Interviewer: The target is an SMI1/KNR4 family protein from Campylobacter: MEWKYVKNTTIDRILEVEKQYNIKLPEDLKQCILSYNNGRPSYNIFDTQKTKNRTIKKLLSYNKEDKENIFTFANIIGEENKNCFPIAIDEFGNFICLQDNKIVLWLHETASVEFIANSFNEFLELLHK

The starting antibody Fv, numbered sequentially along each chain, is: VH: EVQLVESGGGLIQPGGSLRLSCAASGLTISKYYMHWVRQAPGKGLEWVSVLDLVGTQNYADSVKGRFTISRNNSKNTLYLQMNSLRAEDTAIYYCARQVDSYLHSWGQGTLVTVSS VL: DIQMTQSPSSVSASVGDRVTITCRASQGIYSRLAWYQQKPGKAPQLLIYAASNLASGVPPRFSGSGSGTDFTLTITSLQPEDFASYYCQQISYSPIATFGGGTKVEIK

Structure prediction before any mutation:
Amino acid sequence: MEWKYVKNTTIDRILEVEKQYNIKLPEDLKQCILSYNNGRPSYNIFDTQKTKNRTIKKLLSYNKEDKENIFTFANIIGEENKNCFPIAIDEFGNFICLQDNKIVLWLHETASVEFIANSFNEFLELLHK
Amino acid sequence: EVQLVESGGGLIQPGGSLRLSCAASGLTISKYYMHWVRQAPGKGLEWVSVLDLVGTQNYADSVKGRFTISRNNSKNTLYLQMNSLRAEDTAIYYCARQVDSYLHSWGQGTLVTVSS
Amino acid sequence: DIQMTQSPSSVSASVGDRVTITCRASQGIYSRLAWYQQKPGKAPQLLIYAASNLASGVPPRFSGSGSGTDFTLTITSLQPEDFASYYCQQISYSPIATFGGGTKVEIK
């Protein structure tokens, strides 16, 4: 798995997000953010429980200065679904989210979710091309 | 009750400029990819432009450098600034809201006529 | 850019007829294809999404099939309100949408 367009972040920026949104991020996710923040994975296709051939475009950035960042999208989703925290985006404006320590696809038009994986590392293992 | 209402169309001479507006109600446009699609009289649908969630713009080759898509979030309004208009830009212009890979909600359209 | 080739460009048909419209993508798009119906003087309306799923309120005489590059819209028993133009559309690998050329379904 290669990651492109990584913009490094810091543990302090991750802690700021946890504090601001009152959330505890899983350790496997935090390790990926520290290594590959804002990154686009080379294997980017996955299935959900309901649909096939969904995509991940990139991880959202933990840096406020980056365009597709946590702060912009967490506020948008929080207004519609307080139980979903966005961690990545697809090419269509859907979000890959953390919900109850699981990974789900959030479809904001219907405010519905589709299950992907039980952990972030499991999600990464599902990615293919 | 989602509504998209286009306005700003009219008759203009070649080389002129117009700004189209798409006022939205029942949805917050900054939460969706928003598109402009046009249809020349008697012709098919032609995609014009899209604005993504963070303001990144994409354009059809036929309008690049002449048209600019934008939005004003406080007015919940999408815009299309059209400069250097040509006769082939004559069309009904629709705004549309994207859901997944498809355009779910459409406005009624506004007519732009470019003629000497 | 992905090109969408739609055929036929028009069809004359009678009430009760079966009508088939095809759409071909220049490269694989999985099932990321929508069909729209447009009545004269009206905006397009979503008919089918994800190649085969009927949009809300669409009667079951409409069906869509296909995946990859080749897609079909079928009307199994044409009704008077079905005389309209139909368009396929895709968004797949970029935020750019492309439409097929359209099919006008006319009364014979």
């Amino acid at each position: 798995m290669e990651w492109k367009y990584v913009k490094n972040t810091t543990i302090d920026r991750i802690l700021e997000v946890e504090k601001q949104y009152n959330i505890k991020l899983p350790e496997d996710l935090k390790q990926c953010i520290l290594s590959y923040n804002n990154g686009r994975p080379s294997y980017n296709i996955f299935d959900t429980q309901k649909t096939k051939n969904r995509t991940i475009k990139k991880l959202l950035s933990y840096n406020k200065e980056d365009k597709e960042n946590i702060f912009t999208f967490a506020n948008i989703i929080g207004e519609e679904n307080k139980n979903c925290f966005p961690i990545a985006i697809d090419e269509f404006g859907n979000f890959i989210c953390l919900q109850d320590n699981k990974i789900v696809l959030w479809l904001h038009e219907t405010a519905s979710v589709e299950f992907i994986a039980n952990s972030f590392n499991e999600f990464l293992e599902l990615l293919h091309k | 009750e989602v509504q998209l209402v286009e306005s700003g169309g009219g008759l203009i001479q070649p080389g002129g400029s117009l700004r189209l507006s798409c006022a939205a109600s029942g949805l917050t446009i900054s939460k969706y990819y928003m598109h402009w699609v046009r249809q020349a009289p008697g012709k098919g649908l032609e995609w014009v432009s899209v604005l993504d969630l963070v303001g990144t713009q994409n354009y059809a080759d036929s309008v690049k450098g002449r048209f600019t898509i934008s939005r004003n979030n406080s007015k919940n309004t999408l815009y299309l600034q059209m400069n250097s208009l040509r006769a082939e830009d004559t069309a009904i212009y629709y705004c549309a809201r994207q859901v997944d890979s498809y355009l779910h909600s459409w406005g009624q359209g506004t007519l732009v006529t470019v003629s000497s | 850019d992905i090109q969408m080739t739609q055929s036929p460009s028009s069809v004359s048909a009678s009430v009760g007829d079966r009508v088939t419209i095809t759409c071909r993508a220049s490269q694989g798009i999985y099932s990321r294809l929508a069909w729209y119906q447009q009545k004269p003087g009206k905006a397009p309306q979503l008919l089918i999404y994800a190649a085969s799923n009927l949009a809300s309120g669409v009667p079951p005489r409409f069906s869509g099939s296909g995946s990859g590059t080749d897609f079909t819209l079928t009307i199994t028993s044409l009704q008077p309100e079905d005389f309209a133009s139909y368009y396929c559309q895709q968004i797949s690998y970029s935020p750019i949408a492309t439409f097929g050329g359209g099919t006008k379904v006319e009364i014979k």

Designer: All structures and outcomes here are computed predictions, not measurements.

Interviewer: Would changing VH Asp100 to Glu and VL Ser92 to Tyr improve our hit?

Designer: No, a large predicted setback, with no reliable pose. VH Asp100, in CDR-H3, salt-bridges target Arg54 and hydrogen-bonds to target Asn94. Longer Glu may misplace that charge, or Tyr may crowd target Phe92, which the serine only grazes.

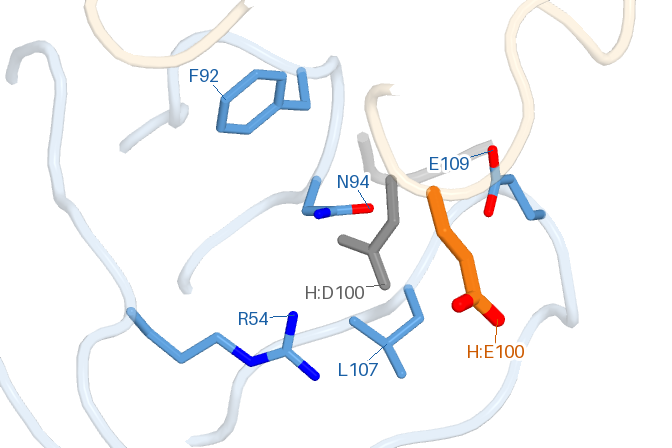
VH Asp100 to Glu near target Arg54 and Asn94, with old side chains gray, new ones orange and target residues blue. These views use one predicted model apiece and draw its polar contacts as dashes; only those that persist from model to model count as bonds in the text.

Interviewer: How do VH Tyr32 to Trp and VH Leu53 to Glu change binding?

Designer: They erode predicted binding severely, leaving placement uncertain. VH Tyr32 rests against target His108, and VH Leu53 against target Phe73 and Phe95. Burying a charge among those phenylalanines could be costly, though Trp may contribute.

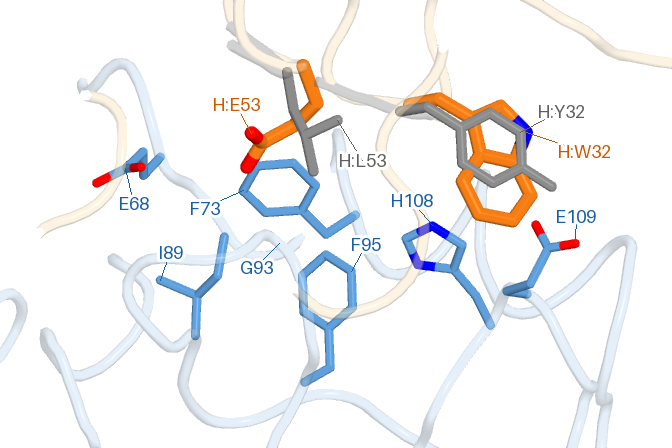
VH Leu53 to Glu and Tyr32 to Trp, overlaid on the earlier pose near target Phe73, Phe95 and His108.

Interviewer: How would binding shift with VH Leu53 to Gln and VL Arg32 to Thr?

Designer: It would likely weaken greatly, and no dependable pose emerges. VL Arg32, in CDR-L1, hydrogen-bonds to target Asn53's backbone and lies against target Phe92. Thr is probably too short for both jobs, but Gln also alters a hydrophobic contact.

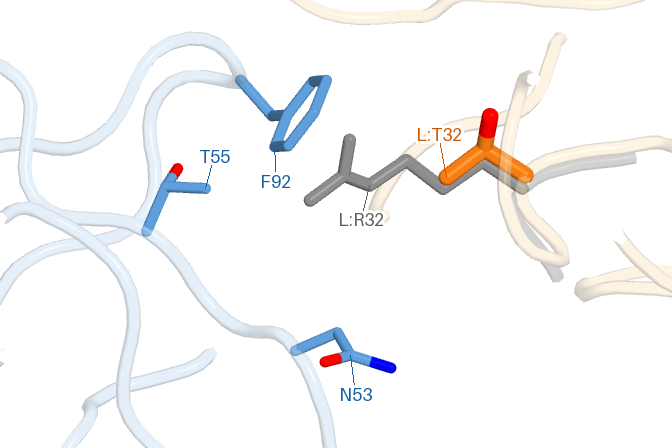
VL Arg32 to Thr, overlaid on the earlier pose near target Asn53 and Phe92.

Interviewer: Does a variant with VL Ile91 to Val and VL Ser92 to Ala gain or lose affinity?

Designer: It loses much of its predicted affinity and has no settled pose. In CDR-L3, Ile91 presses on target Phe92 while Ser92 brushes it. Trimming them may leave that ring poorly covered.

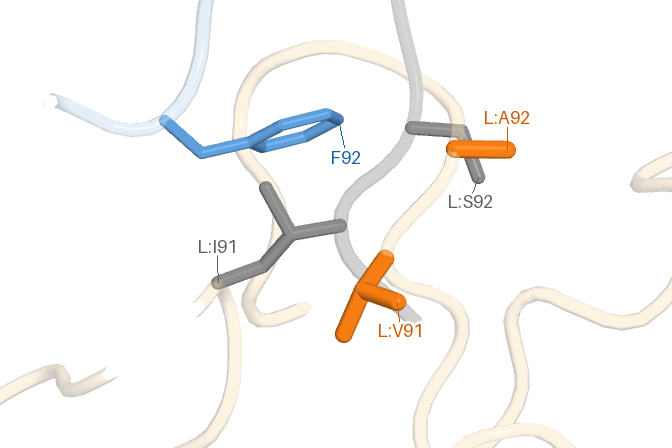
VL Ile91 to Val and Ser92 to Ala, overlaid on the earlier pose beside target Phe92.

Interviewer: Would you expect VL Ile91 to Phe and VL Ser92 to Tyr to loosen the hold?

Designer: Yes, the modelled hold loosens sharply, again without a trustworthy pose. With smaller and larger pairs both faring badly, I infer a close fit around target Phe92.

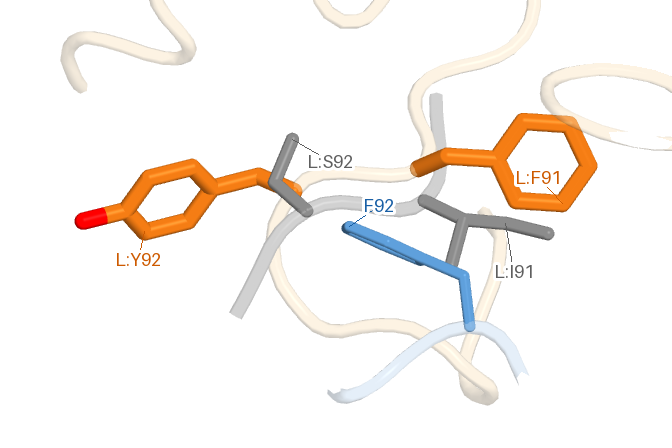
VL Ile91 to Phe and Ser92 to Tyr, overlaid on the earlier pose beside target Phe92.

Interviewer: Would VH Ser30 to Trp with VH Tyr33 to His improve our hit?

Designer: Yes, a predicted improvement, and it becomes the running best. In CDR-H1, Ser30 has no stable contact, whereas Trp just reaches target Ile76. His keeps the tyrosine's contacts with target Phe92 and Gly93 but drops Glu91. VH Leu53 now meets target Ile76 too, so fuller hydrophobic coverage may help.

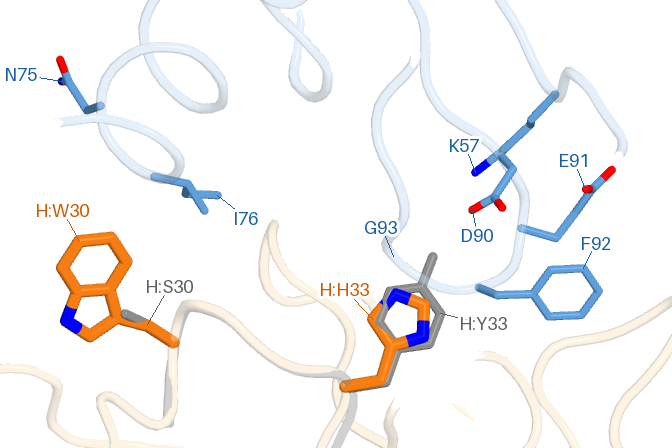
VH Ser30 to Trp and Tyr33 to His near target Ile76, Phe92 and Gly93.

Interviewer: What do VH Leu53 to Glu and VH His104 to Leu do to binding?

Designer: They erode it heavily in the prediction, leaving no convincing pose. VH His104 only skims target Glu109, while VH Leu53 sits against target Phe73, Ile76 and Phe95. Once more I suspect the charge on that oily patch.

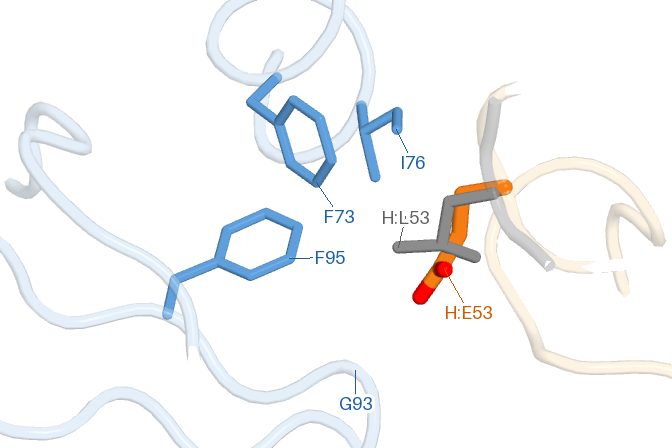
VH Leu53 to Glu, overlaid on the earlier pose near target Phe73, Ile76 and Phe95.

Interviewer: How would binding shift with VH Thr56 to Asn and VH Ser101 to Ile?

Designer: It would likely weaken greatly, with placement unresolved. VH Thr56, in CDR-H2, hydrogen-bonds to target Lys67, and VH Ser101 grazes target Phe92. Asn might disrupt the bond, or Ile might be too bulky.

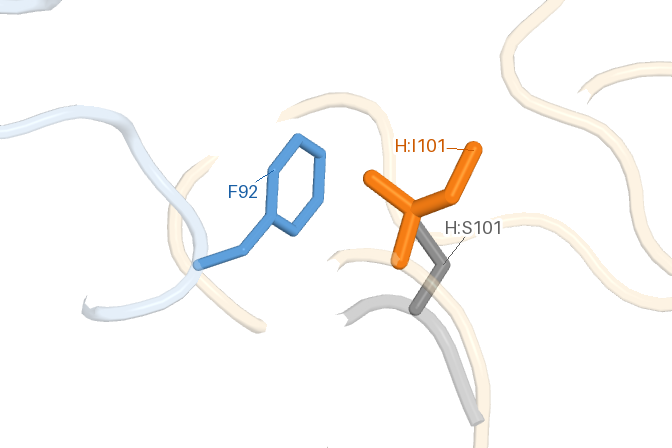
VH Ser101 to Ile beside target Phe92.

Interviewer: Is affinity gained or lost with VH Gly55 to Tyr and VH Thr56 to Glu?

Designer: Predicted affinity falls steeply, and the pose is unreliable. Both positions adjoin target Lys67, which should welcome Glu. Perhaps the loop needs glycine's flexibility, or the threonine's hydrogen bond.

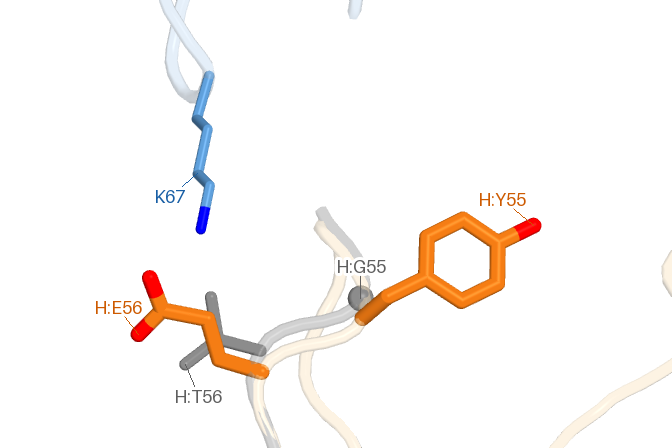
VH Gly55 to Tyr and Thr56 to Glu near target Lys67.

Interviewer: Would VH Leu53 to Gln and VH Ser101 to Thr loosen the hold?

Designer: No, the predicted hold tightens, and both join the running best. Gln keeps target Phe73 and Ile76, gives up Phe95 and hydrogen-bonds to Gly93's backbone. Thr's extra methyl turns a glancing touch on target Phe92 into real packing. Gln's poor showing in step three may therefore reflect losing VL Arg32, although the background also differs.

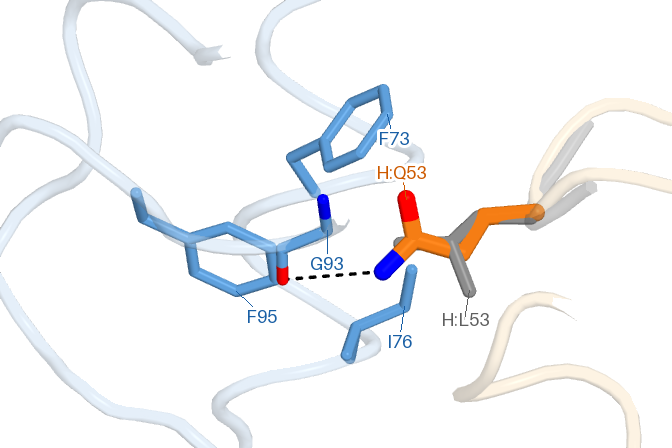
VH Leu53 to Gln among target Phe73, Ile76, Gly93 and Phe95.

Interviewer: Would VH Asn58 to His with VL Tyr30 to Gly improve on the running best?

Designer: No, a predicted setback. Neither residue at VH 58 makes lasting contact. VL Tyr30 lies against target Ile45 and Asn53, whereas Gly only brushes Asn53, so the missing ring is the likelier cause.

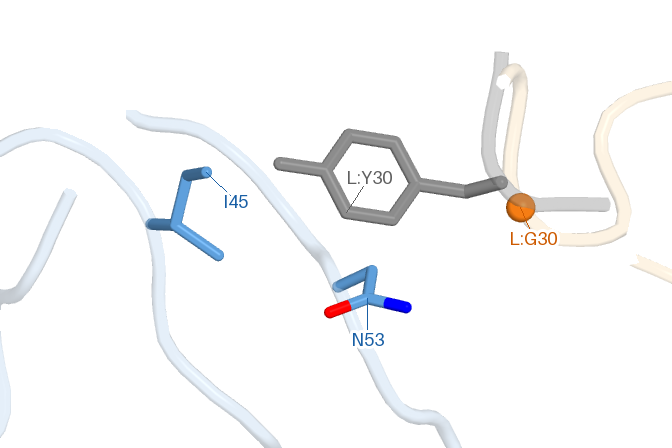
VL Tyr30 to Gly near target Ile45 and Asn53.

Interviewer: How do VH Gln98 to Glu and VL Tyr30 to Phe affect binding?

Designer: They erode computed binding severely, with no credible pose. Phe keeps the ring that meets target Ile45 and Asn53. VH Gln98 only skims target Phe92, but Glu may be repelled by acidic target residues nearby.

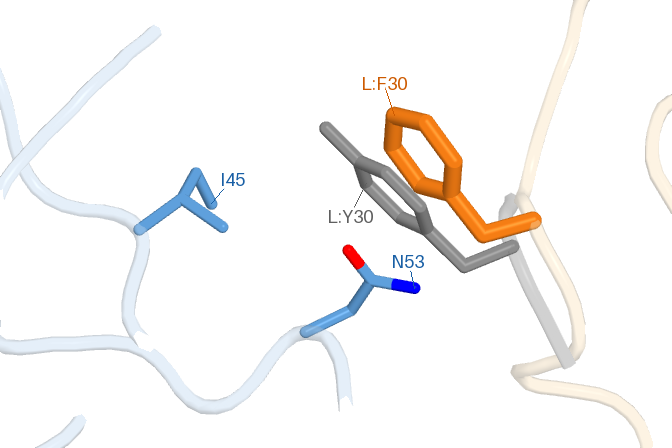
VL Tyr30 to Phe, overlaid on the earlier pose near target Ile45 and Asn53.

Interviewer: How would binding shift with VL Tyr30 to Phe and VL Tyr93 to Ile?

Designer: It would probably not shift, so the running best stays. Phe preserves both contacts, and Ile loses only a faint touch on target Glu91. The hydroxyl at VL 30 looks dispensable, pointing to VH Glu98 as the previous step's problem.

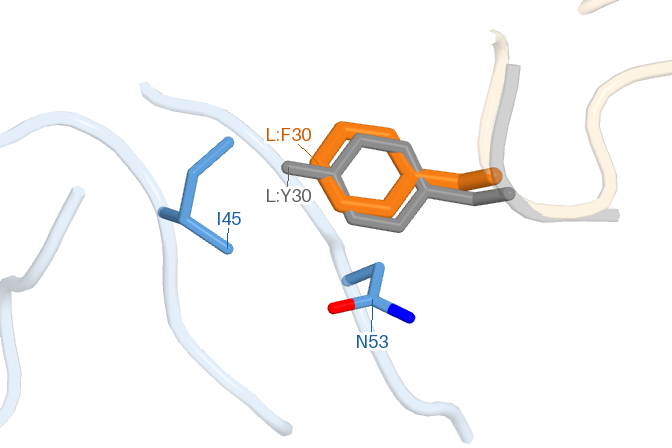
VL Tyr30 to Phe beside target Ile45 and Asn53.

Interviewer: Does a variant with VH Tyr32 to Arg and VL Tyr93 to Gly gain or lose affinity?

Designer: It gains predicted affinity and becomes the running best. VH Tyr32 simply leans on target His108 and Glu109, whereas Arg hydrogen-bonds to His108 and salt-bridges Glu109. VL Gly93 trades a faint touch on target Glu91 for one on Phe92. The charge pairing is the more plausible benefit, though it isn't isolated.

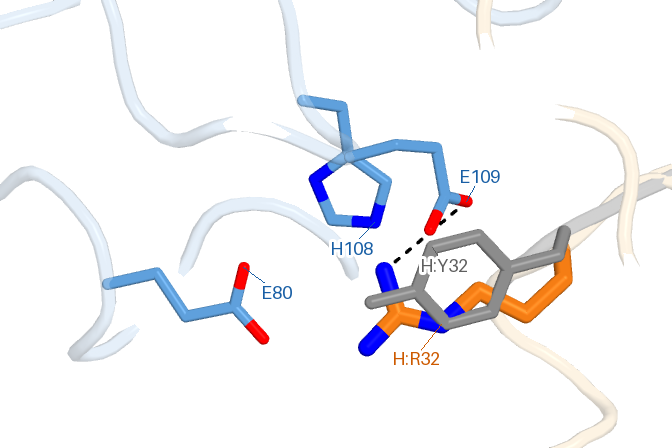
VH Tyr32 to Arg near target Glu80, His108 and Glu109.

Interviewer: Would you expect VH Arg32 to Lys and VL Tyr30 to Asp to loosen the hold?

Designer: Yes, it loosens greatly in the prediction. Lys keeps the salt bridge to target Glu109 but loses the hydrogen bond to His108. Asp retains target Asn53 but loses Ile45. Either loss could matter.

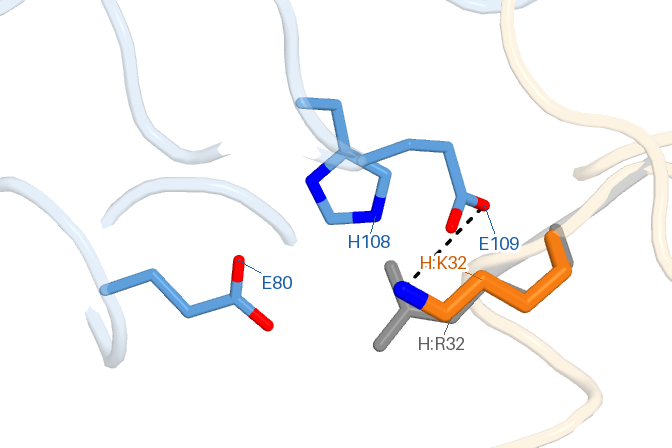
VH Arg32 to Lys near target Glu80, His108 and Glu109.

Interviewer: Would VH Thr56 to Glu with VH Gln98 to Arg improve our hit?

Designer: No, a predicted setback. Glu replaces a hydrogen bond to target Lys67 with a salt bridge. Arg turns Gln's light contacts into a hydrogen bond to target Glu91's backbone. However, VH His33 comes off target Phe92 and Gly93, and VH Val54 off target Lys67. That lost packing may outweigh the new bonds.

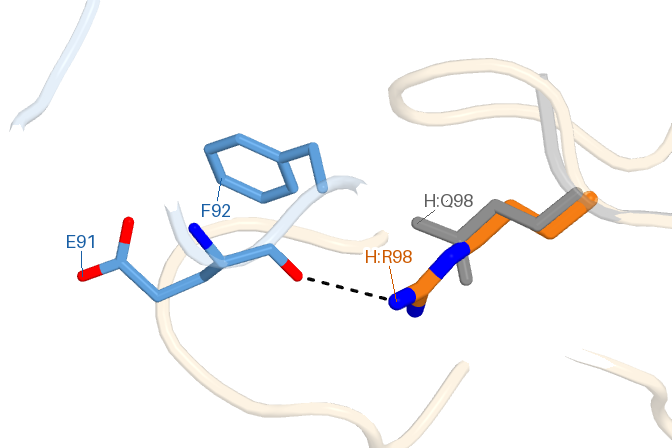
VH Gln98 to Arg near target Glu91 and Phe92.

Interviewer: Which design comes out best overall?

Designer: The one from step fourteen, carrying VH Trp30, Arg32, His33, Gln53 and Thr101 with VL Gly93. It is predicted to be far better than the start, with a confidently modelled interface: VH: EVQLVESGGGLIQPGGSLRLSCAASGLTIWKRHMHWVRQAPGKGLEWVSVLDQVGTQNYADSVKGRFTISRNNSKNTLYLQMNSLRAEDTAIYYCARQVDTYLHSWGQGTLVTVSS VL: DIQMTQSPSSVSASVGDRVTITCRASQGIYSRLAWYQQKPGKAPQLLIYAASNLASGVPPRFSGSGSGTDFTLTITSLQPEDFASYYCQQISGSPIATFGGGTKVEIK

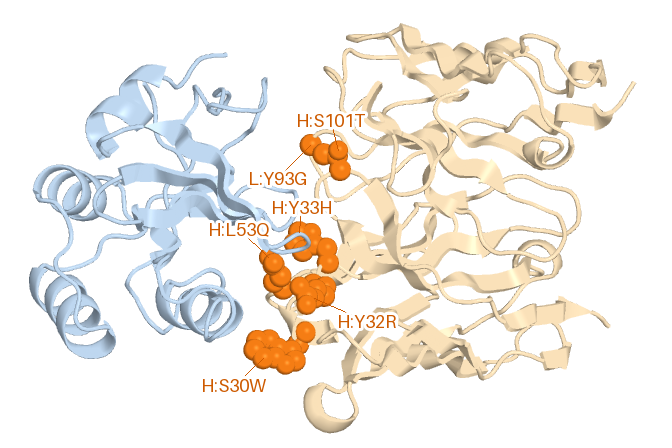
The final complex, with the target pale blue, the binder pale orange and changed side chains as orange spheres.

Interviewer: What does this target want from a binder?

Designer: The predictions favor snug packing around target Phe92, from VH His33 and Thr101 and VL Arg32 and Ile91. The helical patch at target Phe73 and Ile76 suits uncharged partners: VH Trp30, Gln53 and Val54. Target Ile45 and Asn53 favor an aromatic ring at VL 30.

Charges pair VH Lys31 with target Glu80, VH Arg32 and Arg97 with target Glu109, and VH Asp100 with target Arg54. VH Thr56 supplies a hydrogen bond to target Lys67.

Since changes come in pairs, the cautions are inferences: avoid acids at VH 53 and 98, resizing VL 91 and 92, shortening VL Arg32, and adding polar bonds at the expense of packing.